# Fitting a nanobody to the helical face of an LprI-like domain

How do you grip a surface that mixes charge and grease? Our target, a bacterial lysozyme inhibitor LprI-like N-terminal domain-containing protein, presents a mostly helical face where acidic and basic side chains lie beside leucines and aromatic rings. A binder must cover the nonpolar parts while finding partners for any polar groups it buries.

Here is the target: MSSFRHVVIAGLMAAIVQPVLAADEGLSQTFATCMDQAGGVTPSMVECMNAETERQDVRLNKTYKDIMAGLSPERKKQLQEAQRLWLKYRKANCDFYYDPDGGTIARVSANDCFMSATAARAKELEAFKQQE

And here is our starting nanobody: QVQLVESGGGLVQPGGSLRLSCAASGFPINWYHNYWVRQAPGKGPEWLSHMSISGGTIKYTDSVKGRFTISRDNAKNTLYLQMNSLKPDDTAVYYCVARAAHDLEELYWGQGTQVTVSS

Structure prediction before any mutation:
Amino acid sequence: MSSFRHVVIAGLMAAIVQPVLAADEGLSQTFATCMDQAGGVTPSMVECMNAETERQDVRLNKTYKDIMAGLSPERKKQLQEAQRLWLKYRKANCDFYYDPDGGTIARVSANDCFMSATAARAKELEAFKQQE
Amino acid sequence: QVQLVESGGGLVQPGGSLRLSCAASGFPINWYHNYWVRQAPGKGPEWLSHMSISGGTIKYTDSVKGRFTISRDNAKNTLYLQMNSLKPDDTAVYYCVARAAHDLEELYWGQGTQVTVSS
């Protein structure tokens, strides 16, 4: 069996799960180092995530601009509409994790959601750009 | 629901200080770029200060540089503006603004707090 039967150890298919999940989204080595240094301390972890989100926003915006520059007017409108909906979705989805009654774990989960969603969207748009 | 509520405005004499607060609800304030903007009667809006999502980039317009300080407390979900050496020309309604870090324009504005600097 492949992924289904052994995913129980979640984040162990080591070169595959932990570094693969990070590599799949394109999170930076700077983020990985920052999290290691944070040592599980919530304020420090959130700082790492905020800094990475800013880096991933730069990545996303650059890719979005590059794609838009090459699209016909009709296709520009389609992508812009999709991107506006994605921005609303990211906020709503990650707000769900930002439970005011959930303590420090909720803060970590919500910030991780926001960072990861941003990186995943950047990767998705990069894949579109590369298919030419 | 995104909501920004400013507080801390009031009447102050020239040379005085005020600290404005902007409490965010319905979203973490640190997911957006944060700004302070003021609008004096009969004038257009003046964008005073900017804090990036990470908090690592902070910018001020020349008219307030050295006198005003933007800060943010992510645990309290609150943005601040410390205003020192206030002048009558600083009299305005002060707004906090949250802006998505994307080229698409999505701005969230507070309702504003009045600052009046007068003898």
């Amino acid at each position: 069996m492949s992924s289904f039967r052994h995913v129980v150890i979640a984040g162990l298919m080591a070169a595959i799960v932990q570094p693969v999940l990070a590599a799949d989204e394109g999170l930076s080595q700077t983020f990985a180092t920052c999290m290691d240094q944070a040592g599980g301390v919530t304020p420090s972890m959130v700082e790492c995530m905020n800094a990475e989100t800013e880096r991933q926003d730069v990545r996303l915006n650059k890719t979005y601009k590059d794609i838009m520059a090459g699209l016909s007017p009709e296709r520009k409108k389609q992508l812009q509409e999709a991107q506006r909906l994605w921005l609303k979705y990211r906020k709503a989805n990650c707000d769900f994790y930002y439970d005011p009654d959930g303590g420090t774990i909720a803060r970590v989960s919500a910030n991780d959601c926001f960072m990861s969603a941003t990186a995943a969207r950047a990767k998705e748009l990069e894949a579109f750009k590369q298919q030419e | 629901q995104v909501q920004l509520v400013e507080s801390g405005g009031g009447l102050v004499q020239p040379g005085g200080s005020l600290r404005l607060s902007c409490a965010a609800s319905g979203f973490p304030i640190n997911w957006y770029h944060n700004y302070w903007v003021r609008q004096a009667p009969g004038k257009g809006p003046e964008w005073l200060s900017h804090m990036s999502i990470s908090g690592g980039t902070i910018k001020y317009t020349d008219s307030v540089k050295g006198r005003f300080t933007i800060s943010r407390d992510n645990a309290k979900n609150t943005l601040y503006l410390q205003m020192n050496s206030l002048k009558p020309d600083d009299t305005a309604v002060y707004y906090c603004v949250a802006r998505a870090a994307h080229d698409l324009e999505e701005l969230y504005w507070g309702q504003g707090t009045q600052v009046t600097v007068s003898s």

Numbering runs sequentially along each chain, with no antibody scheme. Every structure and binding outcome you will see comes from computation, not experiment. Each mutant is compared with the parent sequence, the best design so far.

## 1. S54G

We begin in the binder's CDR2, where S54 rests against target A51 and E54 and hydrogen-bonds to E54 through both backbone and side chain. For the S54G mutant, predicted affinity holds steady, so we keep serine. Glycine retains the backbone bond, and binder I53 now touches target T53. The hydroxyl appears dispensable.

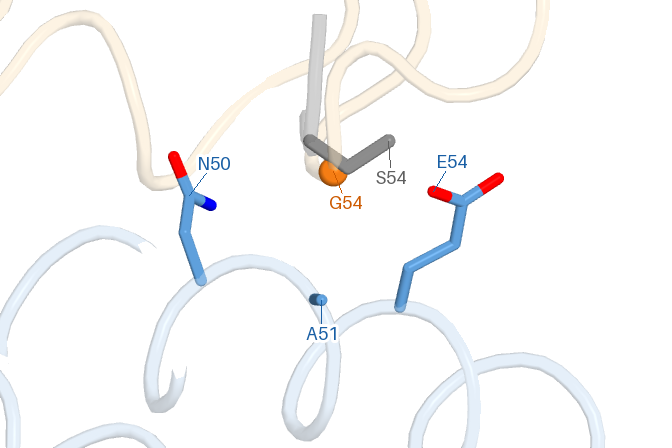
S54G beside target N50, A51 and E54, with the old side chain gray, the new one orange and target residues blue. Each close-up shows one of several predicted models, with close polar atoms joined by dashes; some don't hold up in repeat predictions, and the text doesn't count them.

## 2. Y32F

Binder Y32, in CDR1, only grazes target K91. Following Y32F, the target is expected to be bound less well than by the parent sequence. No reliable pose emerges, and so faint a contact does not explain why losing a hydroxyl matters.

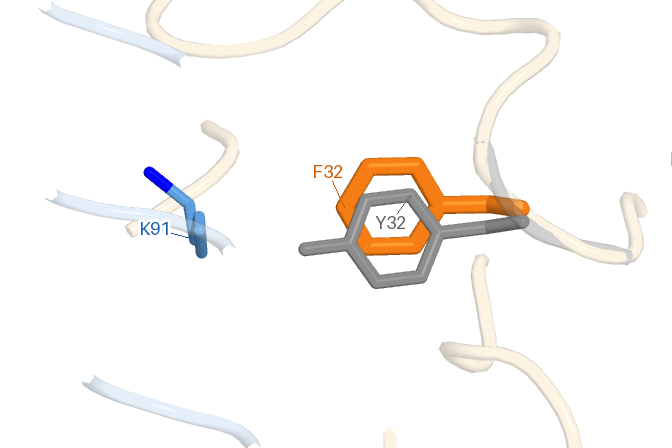
Y32F laid onto the parent pose, near target K91.

## 3. W31Y

Next door, binder W31 lies against target C94, D95, A110 and F114 and hydrogen-bonds to N111. The W31Y mutant is predicted to bind less tightly than the parent sequence. Its placement is uncertain, but tyrosine probably cannot reproduce both the indole's broad surface and its hydrogen-bond geometry.

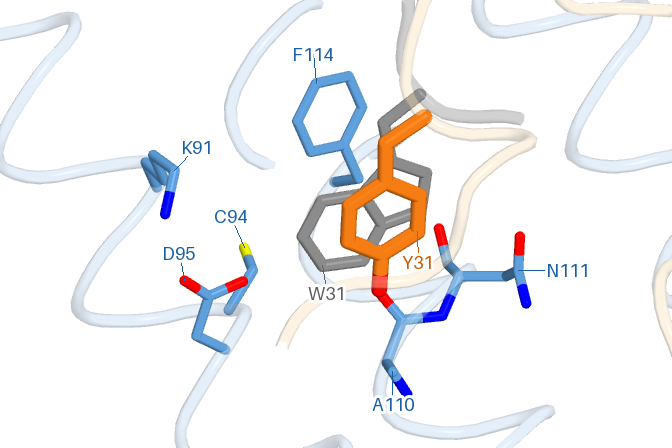
W31Y with target K91, C94, D95, A110, N111 and F114.

## 4. S54N

We return to binder S54 and its contacts with target A51 and E54. Introduced here, S54N is a setback for predicted binding, and we get no trustworthy pose. Since glycine is tolerated, I suspect that asparagine's extra bulk is the trouble.

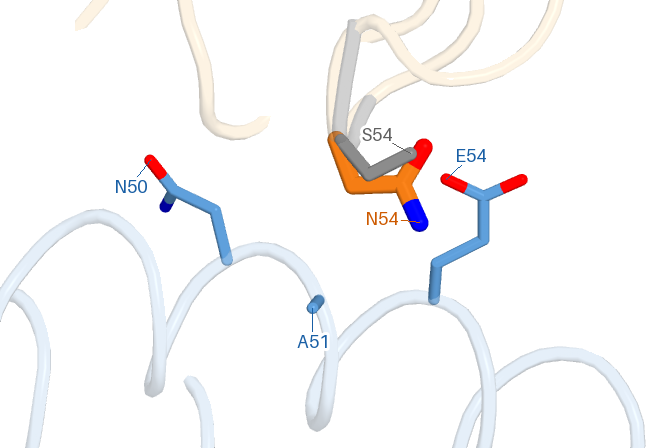
S54N laid onto the parent pose, beside target N50, A51 and E54.

## 5. N34L

Binder N34, in CDR1, has no lasting contact with the target. Here's what N34L does: it raises predicted affinity, giving us a new parent sequence. Leucine makes no steady contact either, but the backbone of binder I53 now hydrogen-bonds to target N50 and E54. Perhaps better packing within the nanobody positions CDR2.

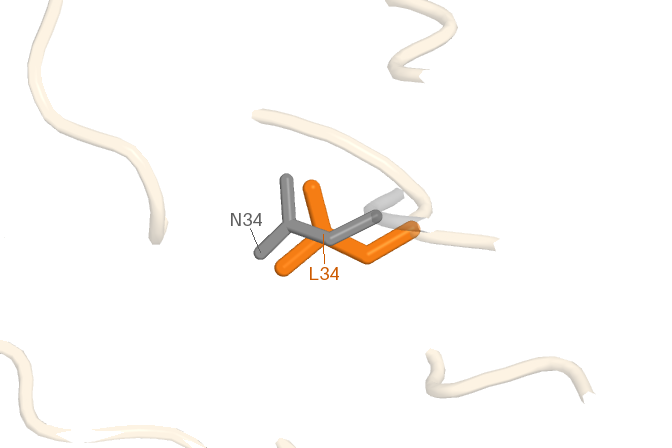
N34L, with no target residue close enough to be drawn.

## 6. S54D

Binder S54 still touches and hydrogen-bonds to target E54. Applied to the new parent sequence, S54D strongly disfavors binding in the prediction. The pose is unresolved. Aspartate is larger than serine, and its charge would plausibly repel that glutamate too.

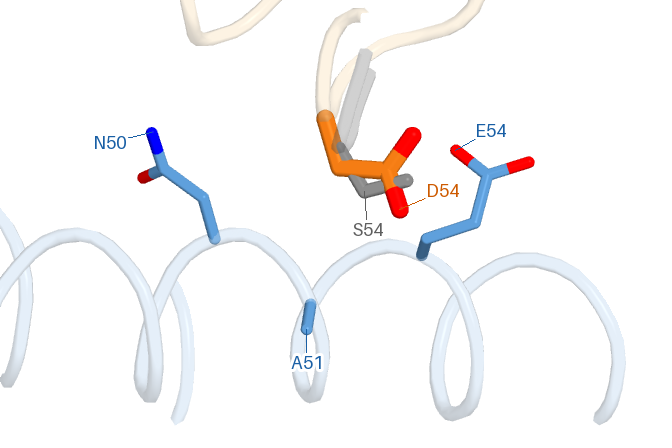
S54D beside target N50, A51 and E54.

## 7. D103N

In CDR3, binder D103 now only brushes target N61 and K65. For the D103N mutant, computed affinity declines. Asparagine holds no steady contact. Aspartate forms a salt bridge with K65 in the starting design, so a lingering attraction to that lysine may be what we lose.

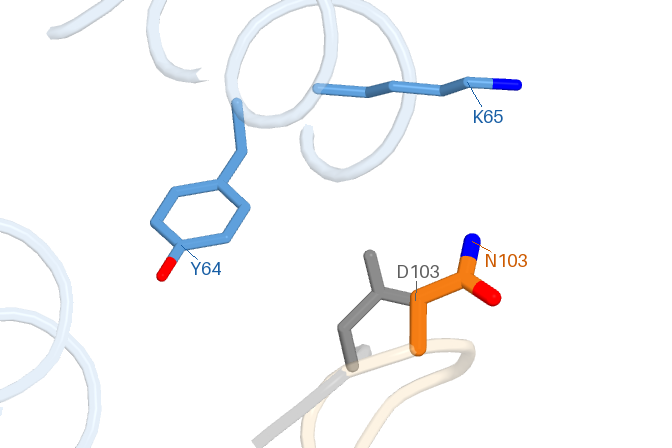
D103N near target Y64 and K65.

## 8. G55F

Binder G55, in CDR2, makes only glancing contact with target E54. Following G55F, the target is predicted to be bound far less well than by the parent sequence. With no dependable pose, we can only infer that the ring lacks room or that the loop needs glycine's flexibility.

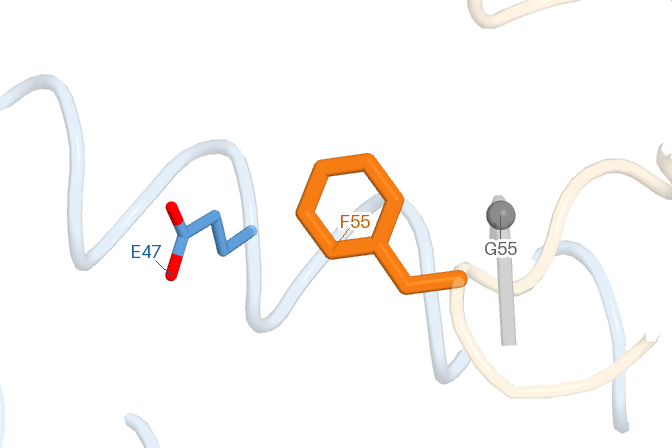
G55F laid onto the parent pose, near target E47.

## 9. A100E

Binder A100, in CDR3, scarcely reaches target R90. The A100E mutant is expected to bind much more tightly, and becomes the parent sequence. Glutamate forms a salt bridge with R90 and lies against target K91 and F114. Binder A101, H102 and D103 gain packing on target F114, W86 and L87, respectively, while binder L104 leaves target Q83. A longer polar side chain seems to anchor the whole loop.

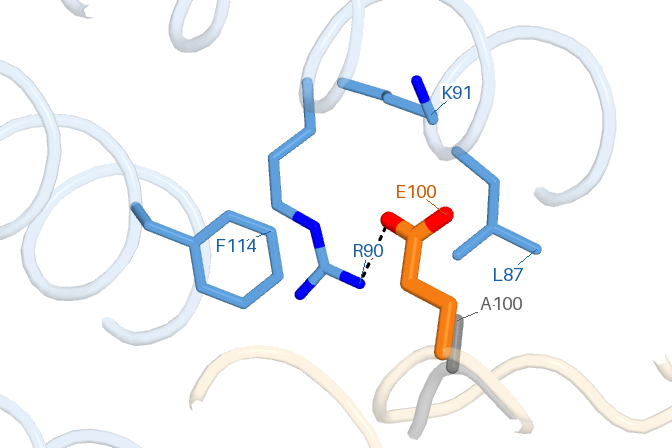
A100E among target L87, R90, K91 and F114.

## 10. L104E

Further along CDR3, binder L104 rests on target Y64. Introduced into this binder, L104E is a major setback for predicted binding. The glutamate looks well supplied, with hydrogen bonds to target Y64 and Q80 and a salt bridge to R84. But binder A101 loses its hold on target R90 and F114, and binder H102 loses target W86. The new bonds may pull the loop away from more valuable contacts.

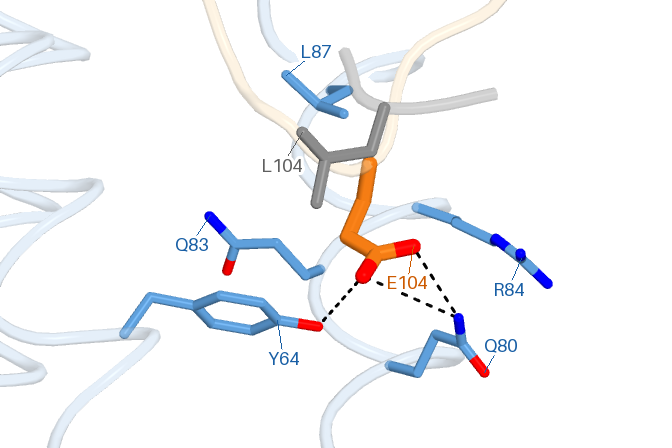
L104E with target Y64, Q80, Q83, R84 and L87.

## 11. P28T+H33N+A101G+H102S

In CDR1, binder P28 sits on target Y98, and H33 skims D57. In CDR3, binder A101 touches target D57 and F114 and bonds to R90 through its backbone. Binder H102 packs among target L60, Y64, W86 and L87, hydrogen-bonding to D57, N61 and Q83.

Here's what P28T+H33N+A101G+H102S does: it sharply lowers predicted affinity. Binder T28 keeps its contact, but N33 has no steady partner, and G101 and S102 hardly reach the target. Shrinking these neighbours together may loosen CDR3, though we cannot blame any single edit.

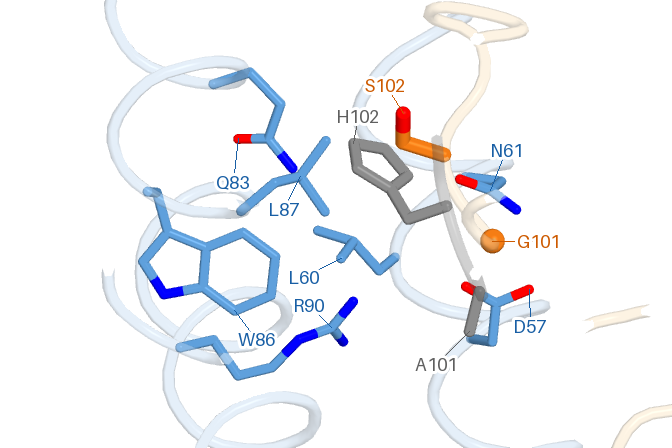
H102S and A101G with target D57, L60, N61, Q83, W86, L87 and R90.

## 12. S54Y

Back in CDR2, binder S54 remains hydrogen-bonded to target E54. Applied to the parent sequence, S54Y heavily disfavors computed binding. No convincing pose results, consistent with too little space for a ring against this helix.

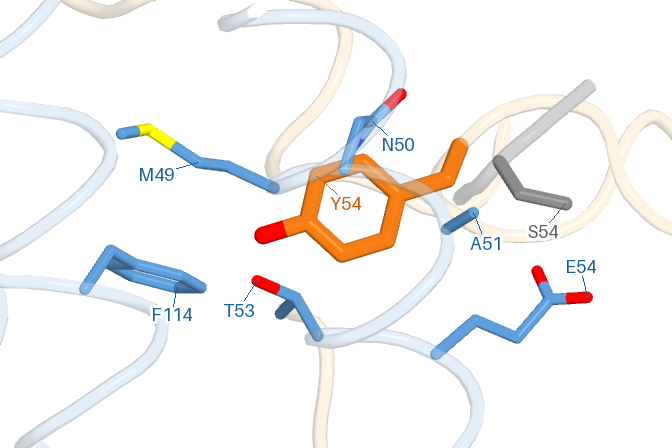
S54Y laid onto the parent pose, with target M49, N50, A51, T53, E54 and F114.

## 13. P28A+Y32I+I53V+A101T

These edits span all the CDRs. Binder P28 touches target Y98, and Y32 grazes K91. Binder I53 rests on target D57, its backbone bonded to N50 and E54, while binder A101 contacts target D57, R90 and F114. For the P28A+Y32I+I53V+A101T mutant, predicted affinity falls steeply. The complex cannot be placed reliably. Threonine might crowd alanine's niche, but the edits cannot be separated.

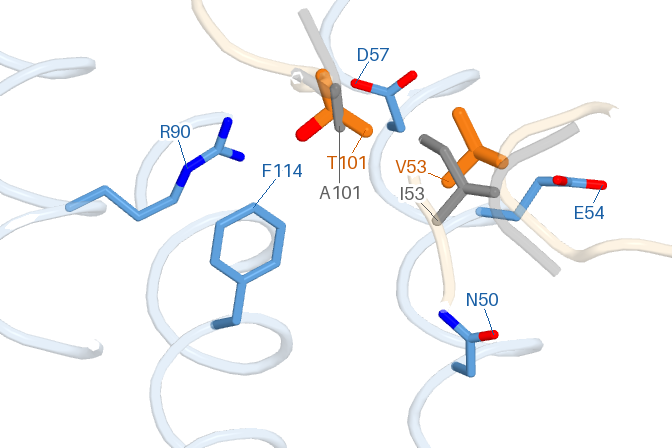
A101T and I53V laid onto the parent pose, with target N50, E54, D57, R90 and F114.

## 14. N30G+S52V+I53P+D103I

Binder N30, in CDR1, hydrogen-bonds to target N50 and N111. Binder S52 bonds to target E54, the I53 backbone to N50 and E54, and binder D103 leans on target L87. Following N30G+S52V+I53P+D103I, the target is expected to be bound much more weakly.

Binder G30 hardly meets target N50, while V52 and P53 merely pack on E54; proline has no backbone NH to donate. Binder I103 finds target N61, Y64 and K65, but binder A101 loses its bond to target R90. Dismantling the polar network is a likely cause, though no edit is isolated.

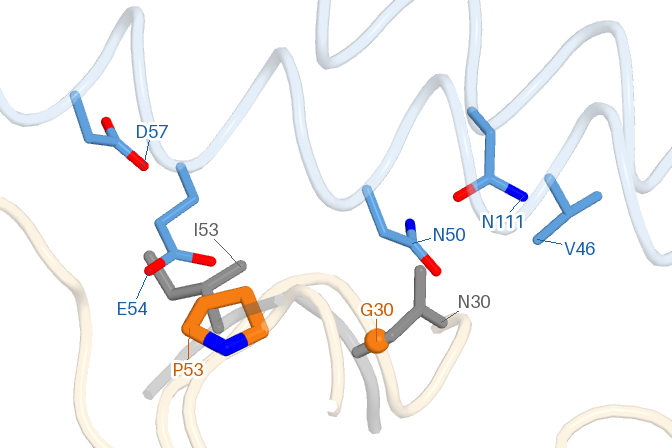
I53P and N30G with target V46, N50, E54, D57 and N111.

## 15. S54H

Again we replace binder S54, the hydrogen-bond partner of target E54. The S54H mutant is predicted to bind far less tightly than the parent sequence, and its pose is uncertain. Histidine could in principle bond to glutamate, so size again looks like the obstacle.

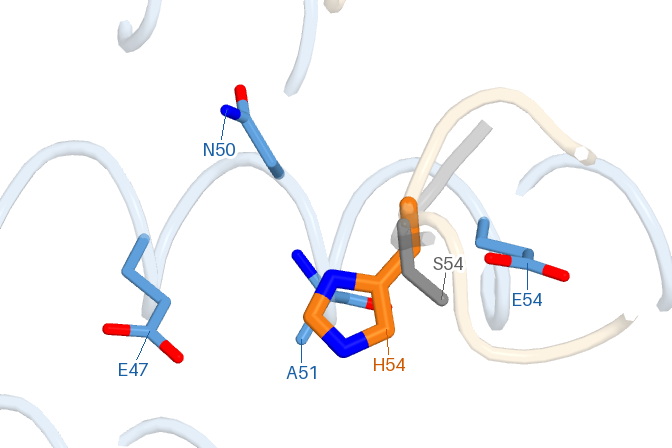
S54H beside target E47, N50, A51 and E54.

## 16. F27L+Y32L+E100Q+H102S

Binder F27, in CDR1, has no steady contact, and Y32 grazes target K91. Binder E100 pairs with target R90, while binder H102 sits among target L60, Y64, W86 and L87. Introduced together, F27L+Y32L+E100Q+H102S is a large improvement for predicted binding, and we carry the whole set forward.

Binder L27 packs on target K91, while L32 makes no lasting contact. Binder Q100 hydrogen-bonds to target R90, and binder S102 bonds to target D57 and R90 while touching L60 and W86. Binder H33 and E105 gain bonds to target D57 and Q80, respectively. The credit belongs to the set. Recall that H102S also appears in mutant 11, beside G101; its fit may depend on its neighbours.

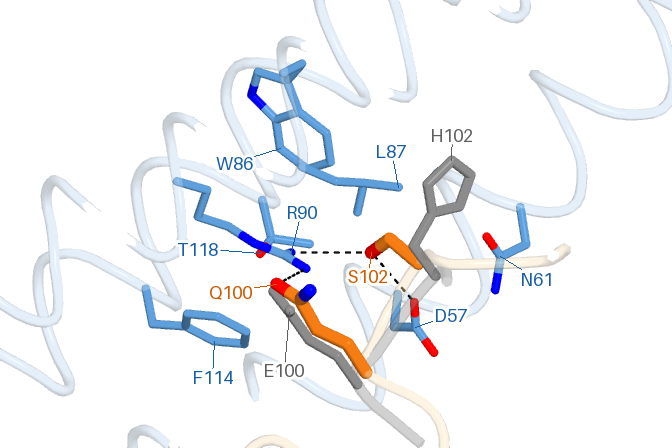
H102S and E100Q with target D57, N61, W86, L87, R90, F114 and T118.

## 17. S52H

Binder S52, in CDR2, hydrogen-bonds to target E54. Here's what S52H does: it leaves predicted affinity about unchanged, so serine stays. Histidine packs against E54 instead, and binder I53 gains contact with target T53 while losing D57 and its backbone bond to E54. The trades appear to cancel.

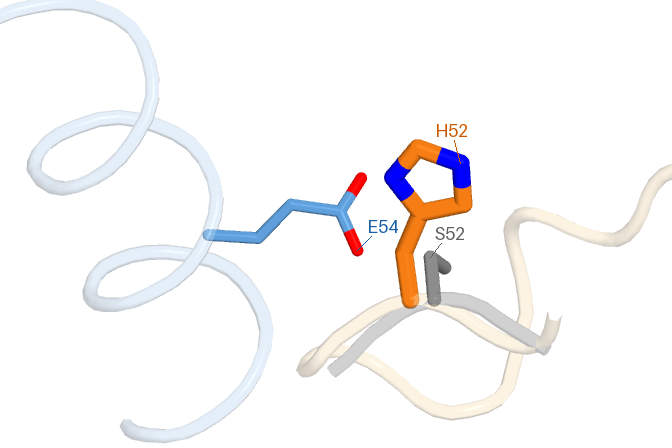
S52H beside target E54.

## What this target wants

Our best design is mutant 16, which carries F27L+Y32L+N34L+A100Q+H102S relative to the start. It has a confidently modelled interface and is predicted to bind far better than the starting nanobody.

Here is its sequence: QVQLVESGGGLVQPGGSLRLSCAASGLPINWLHLYWVRQAPGKGPEWLSHMSISGGTIKYTDSVKGRFTISRDNAKNTLYLQMNSLKPDDTAVYYCVARQASDLEELYWGQGTQVTVSS

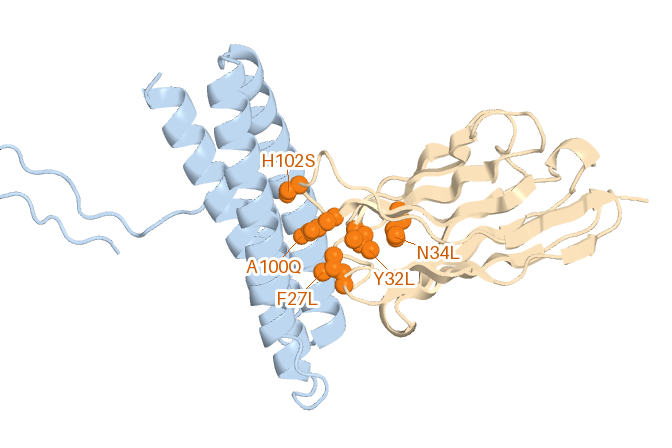
The final complex, with the target pale blue, the binder pale orange and side chains that differ from the start as orange spheres.

In CDR1, the predictions favor tryptophan at binder 31, covering target C94, A110 and F114, and leucine at 34, away from the interface. The best design also keeps binder N30 bonded to target N50 and N111.

In CDR2, they favor backbone bonds to target N50 and E54, with serine or glycine at binder 54 and glycine at 55. Position 52 tolerates either serine or histidine.

In CDR3, they favor a long polar side chain at binder 100, glutamate or glutamine, reaching target R90. The best design follows it with A101 against target F114 and S102 between target D57 and R90. Aspartate is preferred to asparagine at binder 103, and leucine to glutamate at 104.

The predictions argue against extra bulk at binder 54 or 55, against stripping the polar network around target N50 and E54, and against adding a salt bridge at the cost of CDR3's packing on target W86 and F114.